Substitutions in a helical minibinder against Cmr5

A tryptophan on one of the target's helices was the landmark of this site, with further aromatic side chains and charged residues nearby. The target was the bacterial CRISPR type III-B/RAMP module-associated protein Cmr5, and the binder had 67 residues. All structures and binding effects described here were computed, not measured.

Target sequence: MFCPLQPREPVVNAKSPPKQTWEQQRAKHAWDTVSKLTGDKERKEFGTQAKKLPVRILTSGLGPSLAFLRAKKYAPELSKALNDWIKECAWAKRATETSGADADLMQKIIHGDAEFLRLATDECMAYLQWLVRFAEAADLVDTE

Starting binder: YSEDEEEREEEMRIFEAVMGWSKEELEKIAKEIKKAGGGGAARLIKRFERLARMLRRIEEWLRRLAQ

Here is the predicted structure of the unmutated complex.
Amino acid sequence: MFCPLQPREPVVNAKSPPKQTWEQQRAKHAWDTVSKLTGDKERKEFGTQAKKLPVRILTSGLGPSLAFLRAKKYAPELSKALNDWIKECAWAKRATETSGADADLMQKIIHGDAEFLRLATDECMAYLQWLVRFAEAADLVDTE
Amino acid sequence: YSEDEEEREEEMRIFEAVMGWSKEELEKIAKEIKKAGGGGAARLIKRFERLARMLRRIEEWLRRLAQ
Repeated sequence: MFCPLQPREPVVNAKSPPKQTWEQQRAKHAWDTVSKLTGDKERKEFGTQAKKLPVRILTSGLGPSLAFLRAKKYAPELSKALNDWIKECAWAKRATETSGADADLMQKIIHGDAEFLRLATDECMAYLQWLVRFAEAADLVDTE
Repeated sequence: YSEDEEEREEEMRIFEAVMGWSKEELEKIAKEIKKAGGGGAARLIKRFERLARMLRRIEEWLRRLAQ
């Protein structure tokens, strides 16, 4: 009768036929981020850092990559977008309860376990695919 | 390959959704431009033009997927 509350892959509400898959929700969040960027300098910096970030994550890991962006104050909208999107994931909401309501993604990585890091890394990589596509569509990146 | 076709169909649905979101936002910006008068219109026009270019590129991608 009563199902235990257990984290799962995010799914679309079943009240109506799925109108948005998880991939669509990921894409929607990325589109909102890119389409709302203002400022010529901020847009270029966002595009540059978004294009570089997947390779940085693969070579140095998610935590060091986020720390690099923070230390340089590069593309604050990019770091914010990743943090906000990860908060939408059920497994990240459980980590928030453990780390405190105000913990950002870097804090959750530092205080979380290896499973959290793996899930966050996979999700950020998938989300970045959409961010980069939309950044290219918005002409924010150099296409070389 | 049904796997490749499923991926293509989902990608097309996402681009169609993006086009819908873009068109709705363009309509909102157009209404804001009409209301703004001279002072704020330049920034809104720039936003409109940027989003319209983004939409056009997504339309092109969708056409390529449909081939």

In the starting model, I14, F15, V18 and W21 on the binder's first helix lay against a target surface that included W31, W130 and F134. On its second helix, M54, I58 and W61 covered parts of the target's R133 to A138 stretch, while K46, R50 and R57 paired with target aspartates. Each round made substitutions in the incumbent, the best binder so far, and was judged against it.

Round 1. Upon R53I and M54K, the complex was predicted to form far less readily. Binder R53 had only grazed target A137, whereas M54 had rested on F134, A137 and A138. The variant yielded no reliable pose. A charge on that nonpolar patch was the likelier problem, though the substitutions were not separated.

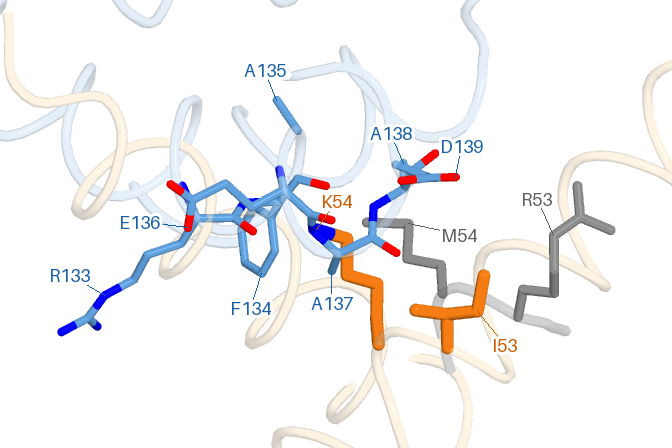
M54K and R53I overlaid on the earlier pose near target F134, A137 and A138, with old side chains gray, new ones orange and target residues blue. Each close-up shows one of several predicted models, with close polar atoms joined by dashes; the text follows the consensus of the predictions, so the two can differ.

Round 2. E10S with R57Q rendered the binder much less potent in the prediction. Binder E10 had hydrogen-bonded to target T21. R57 had bonded to the backbone of target E136, lain against A137 and formed a salt bridge with D139. The variant could not be placed with confidence, leaving either substitution suspect.

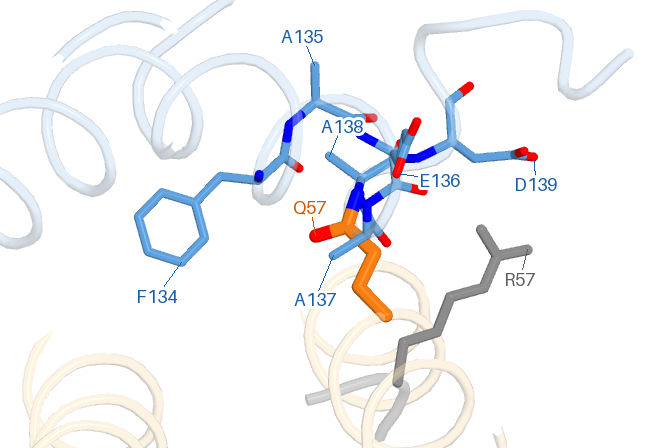
R57Q overlaid on the earlier pose near target E136, A137 and D139.

Round 3. In the R57Q variant, the modelled bond with the target was far weaker than in the incumbent. Again no dependable pose emerged, so this substitution alone sufficed to explain round 2. Glutamine can donate hydrogen bonds, but it probably lacked the reach and charge to engage target E136 and D139 together.

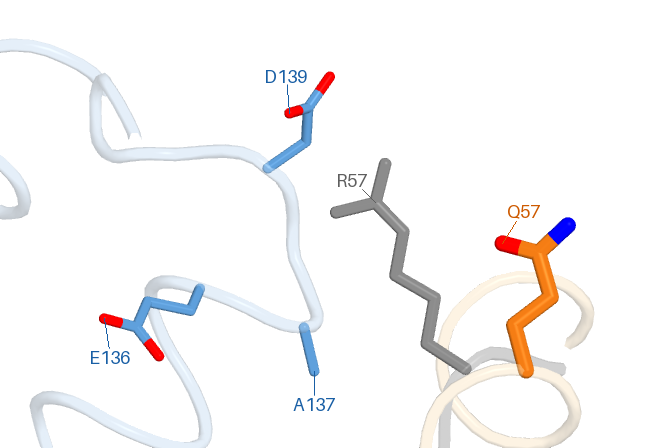
R57Q alone, overlaid on the earlier pose beside target E136, A137 and D139.

Round 4. V18A with S22A greatly improved predicted binding, and the variant became the incumbent. Binder A18 kept valine's contacts with target W31 and F134, while A22 traded a hydrogen bond to W31 for nonpolar contact. On the second helix, L51 and I58 reached W31 and R50 bonded to the target's T38 backbone, although M54 left F134. Smaller side chains may have let both helices settle around the tryptophan, but neither alanine was tested alone.

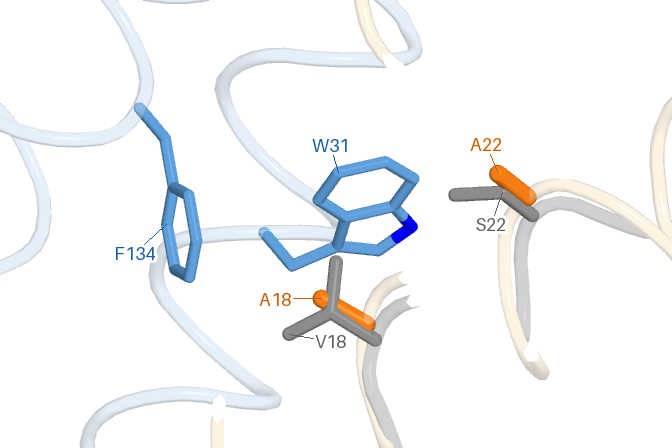
V18A and S22A beside target W31 and F134.

Round 5. The computed verdict on F15Y was improved binding, and it was carried forward. The binder's phenylalanine had lain against target W130 and R133. Tyrosine kept the W130 contact and hydrogen-bonded to R133, suggesting that a hydroxyl suited this border between aromatic and charged surface.

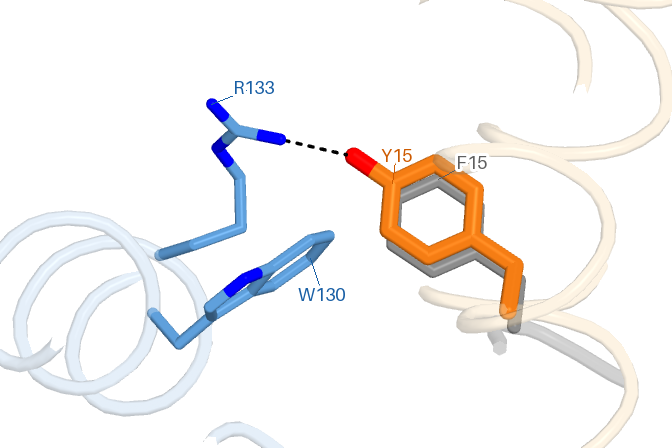
F15Y beside target W130 and R133.

Round 6. Upon A18Y and R57K, the complex was expected to form much less readily. No credible pose was obtained. Tyrosine may have crowded the space between target W31 and F134 where alanine had fitted. Lysine kept the charge but lacked arginine's branched hydrogen-bonding tip, so either could have been responsible.

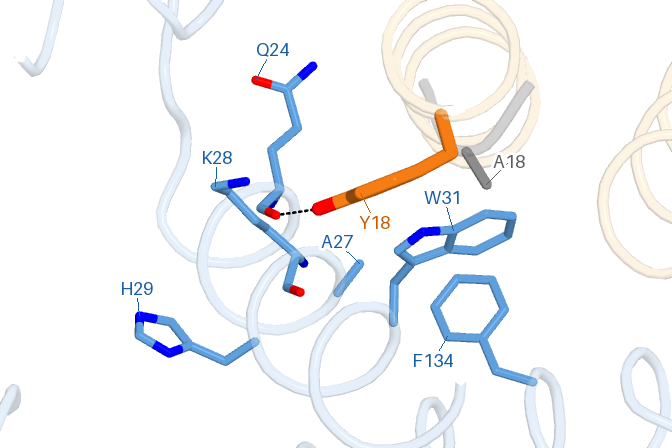
A18Y near target A27, W31 and F134.

Round 7. R57L rendered the binder far less potent in the model. Leucine still touched target A137, but the E136 backbone bond and D139 salt bridge disappeared, and binder W61 lost contact with E136. Nonpolar contact alone apparently could not replace arginine's polar interactions.

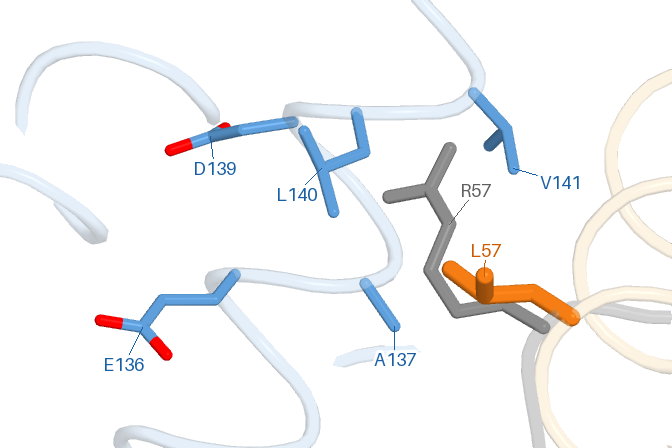
R57L near target E136, A137 and D139.

Round 8. In the R57M variant, the predicted bond was weaker than in the incumbent. Methionine likewise retained only the contact with target A137. This time binder R53 took up a salt bridge with D139, which may explain why the loss was milder than with leucine.

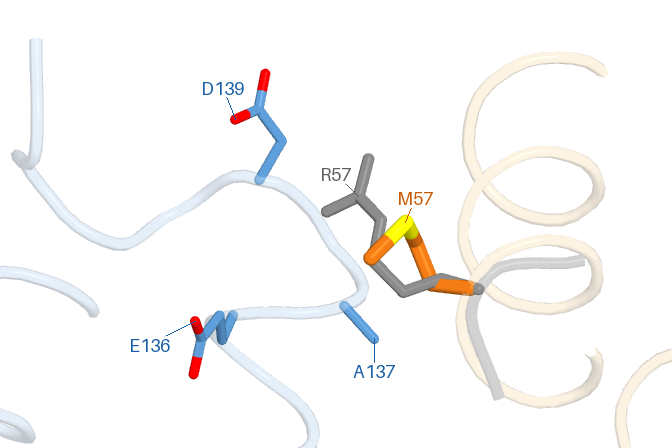
R57M near target E136, A137 and D139.

Round 9. I45E with R53H improved computed binding, giving a new incumbent. Binder position 45 had no lasting target contact before or after. Where R53 had also lacked one, H53 lay against target D139 and hydrogen-bonded to it, and binder M54 regained F134. Histidine offered the more visible explanation, though an indirect contribution from E45 could not be excluded.

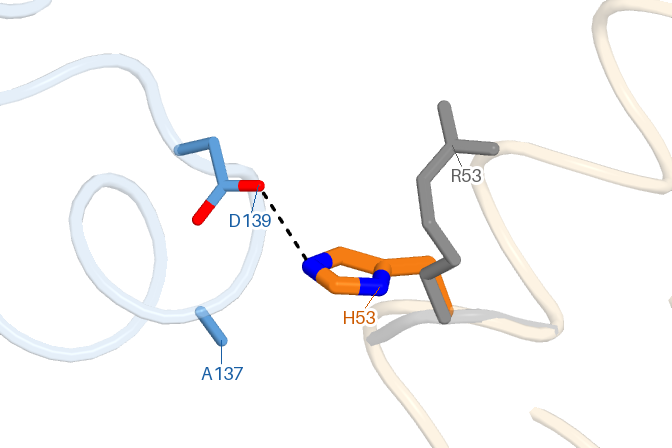
R53H beside target A137 and D139.

Round 10. The predicted verdict on E10D with L51M was essentially unchanged binding, and the incumbent stayed. The shorter aspartate lost contact with target E23, while methionine met W31 as leucine had. Binder I58 gained contact with W31, and H53 lost its hydrogen bond to D139. These shifts may have been minor or may have cancelled.

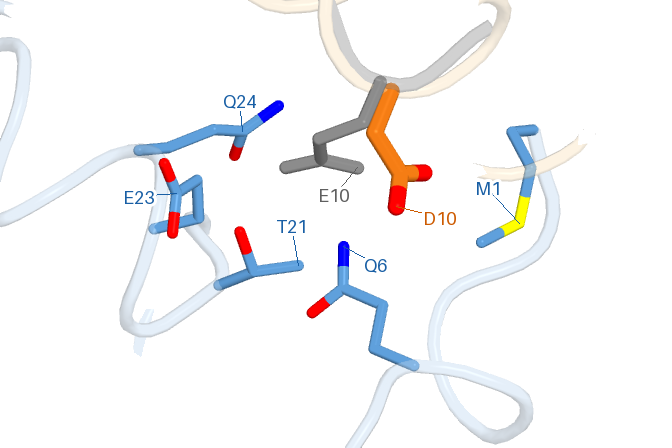
E10D near target T21, E23 and Q24.

Round 11. Upon M54E and I58E, the modelled complex formed far less readily. Binder M54 had covered target W31, F134 and A138, and I58 had rested on F134. E54 hydrogen-bonded to W31 and touched A137 and A138 but left F134, while E58 made only glancing contacts. Binder A18 and A22 lost W31, and Y15 lost its bond to R133. Carboxylates on this nonpolar patch probably cost more in shed water than the new bond repaid.

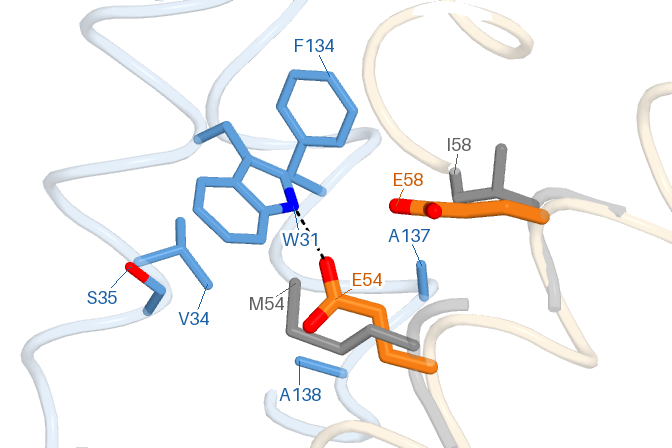
M54E and I58E near target W31, F134, A137 and A138.

Round 12. A17L with R50N rendered the binder neither more nor less potent in the prediction, and was not kept. Binder L17 gained contact with target Q24. N50 still touched R43 but gave up the T38 backbone bond and D40 salt bridge. Binder I58 reached A137, and E10 left E23. Removing a positive charge beside target R43 may have offset the lost bonds.

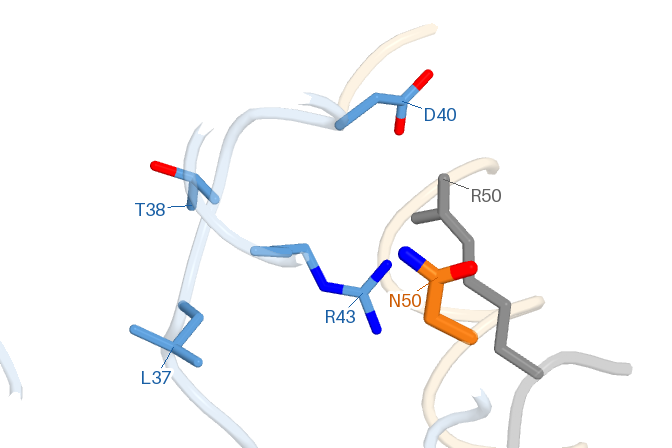
R50N near target T38, D40 and R43.

Round 13. In the variant with E10M and E25L, the computed bond was about as strong as in the incumbent, which remained. Binder M10 kept target E23 and added W130, L25 reached W31 where glutamate had made no steady contact, and I58 gained A137. The contacts did not explain why this extra coverage brought no benefit.

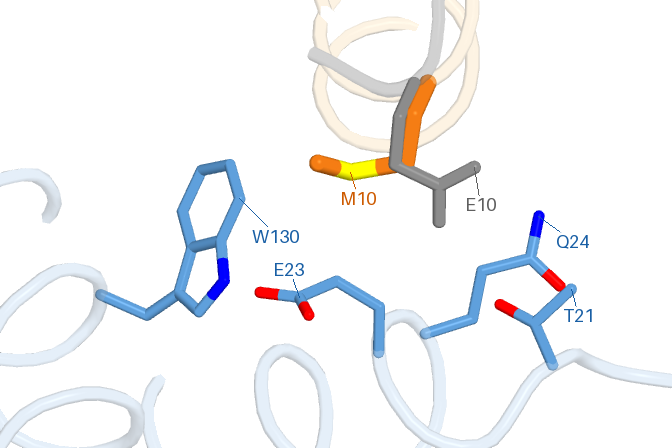
E10M near target E23 and W130.

Round 14. R56K had no appreciable effect on predicted binding and was not adopted. Neither side chain held a contact with the target, and the charge was conserved, so there was presumably little for the interface to register.

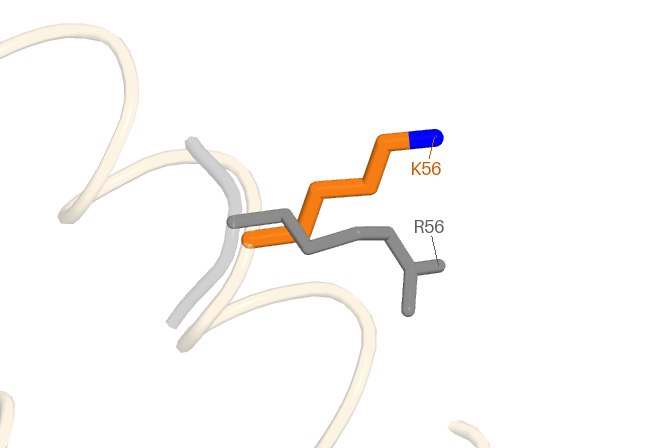
R56K, with no target residue near enough to be drawn.

Round 15. The modelled verdict on E10Q with W21F was sharply reduced binding. Binder Q10 still touched target E23. W21 had spanned target A27, K28 and W31, and the smaller phenylalanine lost A27. Binder R50 also lost its T38 bond, although M54 gained V34 and I58 gained W31. Since position 10 had tolerated other changes, the smaller ring was the likelier cause.

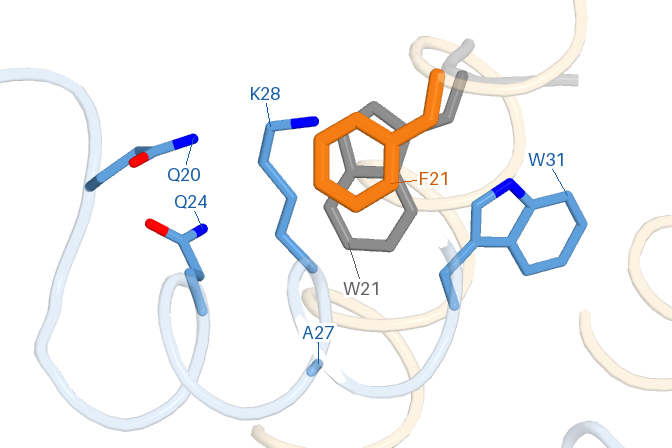
W21F near target A27, K28 and W31.

Round 16. Upon R13K and L51Q, the complex was predicted to form about as readily, and the incumbent stood. Binder position 13 lost a marginal contact with target Q24. Q51 replaced leucine's nonpolar contact on W31 with hydrogen bonds to W31 and S35. Binder M54 gained V34 and I58 gained W31, but A18 and M54 both left F134, perhaps making an even trade.

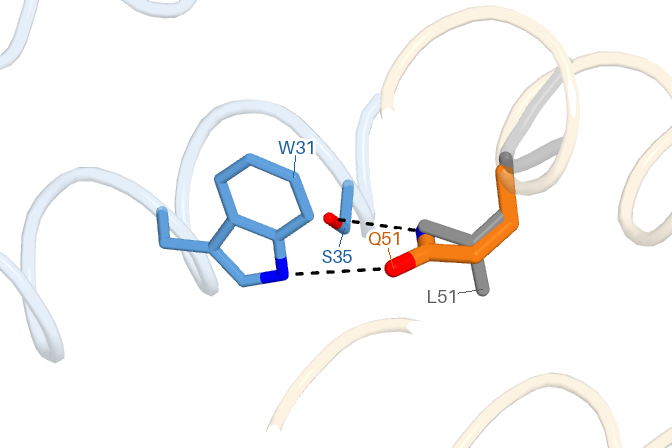
L51Q beside target W31 and S35, with the old binder overlaid on the new pose.

Round 17. W21I with H53M rendered the binder far less potent by prediction. Binder I21 touched only target K28, losing A27 and W31. M53 lay against A138 and D139 without histidine's hydrogen bond, and M54 left F134. That bond had vanished in round 10 without a net penalty, which pointed toward the missing tryptophan without isolating it.

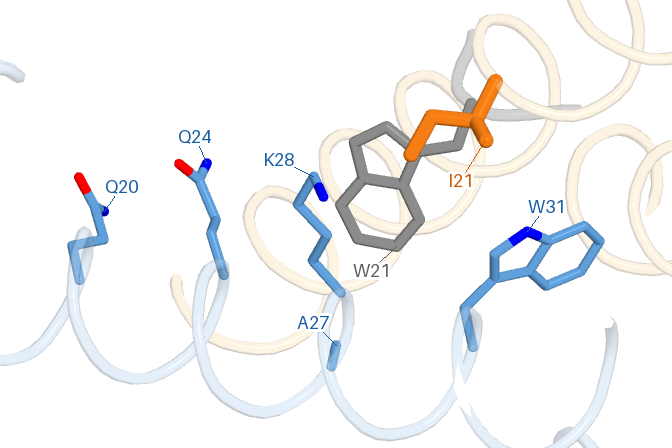
W21I near target A27, K28 and W31.

Round 18. In the E25L variant, the expected bond was about as strong as in the incumbent, so glutamate stayed. As in round 13, the binder's leucine added a contact with target W31. Further coverage of that ring from this position seemed to be worth little.

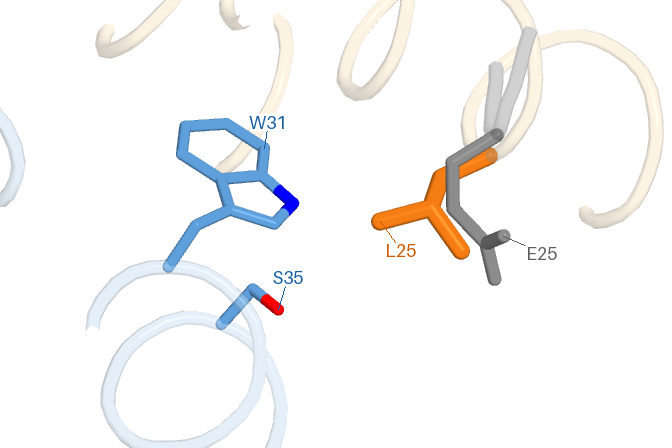
E25L near target W31 and S35.

Round 19. W21H with M54R greatly weakened predicted binding. No trustworthy pose remained. Histidine offered a smaller, more polar ring for target A27, K28 and W31, and arginine brought a charge where methionine had met W31, F134 and A138. Both echoed earlier losses, and the blame could not be divided.

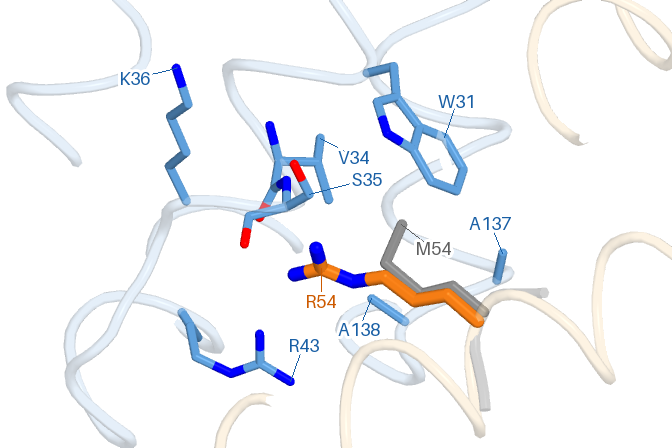
M54R overlaid on the earlier pose near target W31, A137 and A138.

The best design overall was the incumbent from round 9, carrying F15Y, V18A, S22A, I45E and R53H. It had a confidently modelled interface and was predicted to bind far better than the start.

Final binder: YSEDEEEREEEMRIYEAAMGWAKEELEKIAKEIKKAGGGGAARLEKRFERLAHMLRRIEEWLRRLAQ

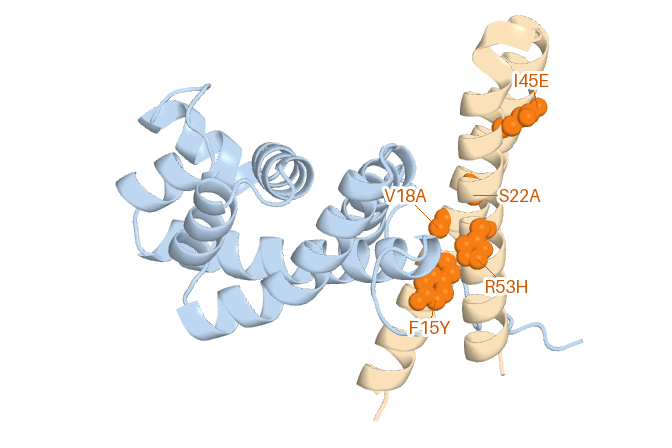
The final complex, with the target pale blue, the binder pale orange and side chains that differ from the start as orange spheres.

The predictions favored a close nonpolar fit around target W31 and F134. That meant alanines at binder positions 18 and 22, tryptophan at 21, and uncharged, hydrophobic side chains such as M54 and I58. They disfavored smaller residues at 21, charges at 54 or 58 and possibly bulk at 18, although all that evidence came from paired substitutions.

At the polar border, the clearest predicted requirement was binder R57, linking the target's E136 backbone to D139; glutamine, leucine and methionine each fell short. Tyrosine was favored at binder position 15, against target W130 and R133, and histidine at 53 was a plausible extra partner for D139. Binder E11, I14, K46 and W61 also contacted the target but were never varied. Positions 10, 13, 17, 25, 50, 51 and 56 accepted changes with little net effect, so the predictions favored preserving the central fit and its polar anchors over adding contacts at the edges.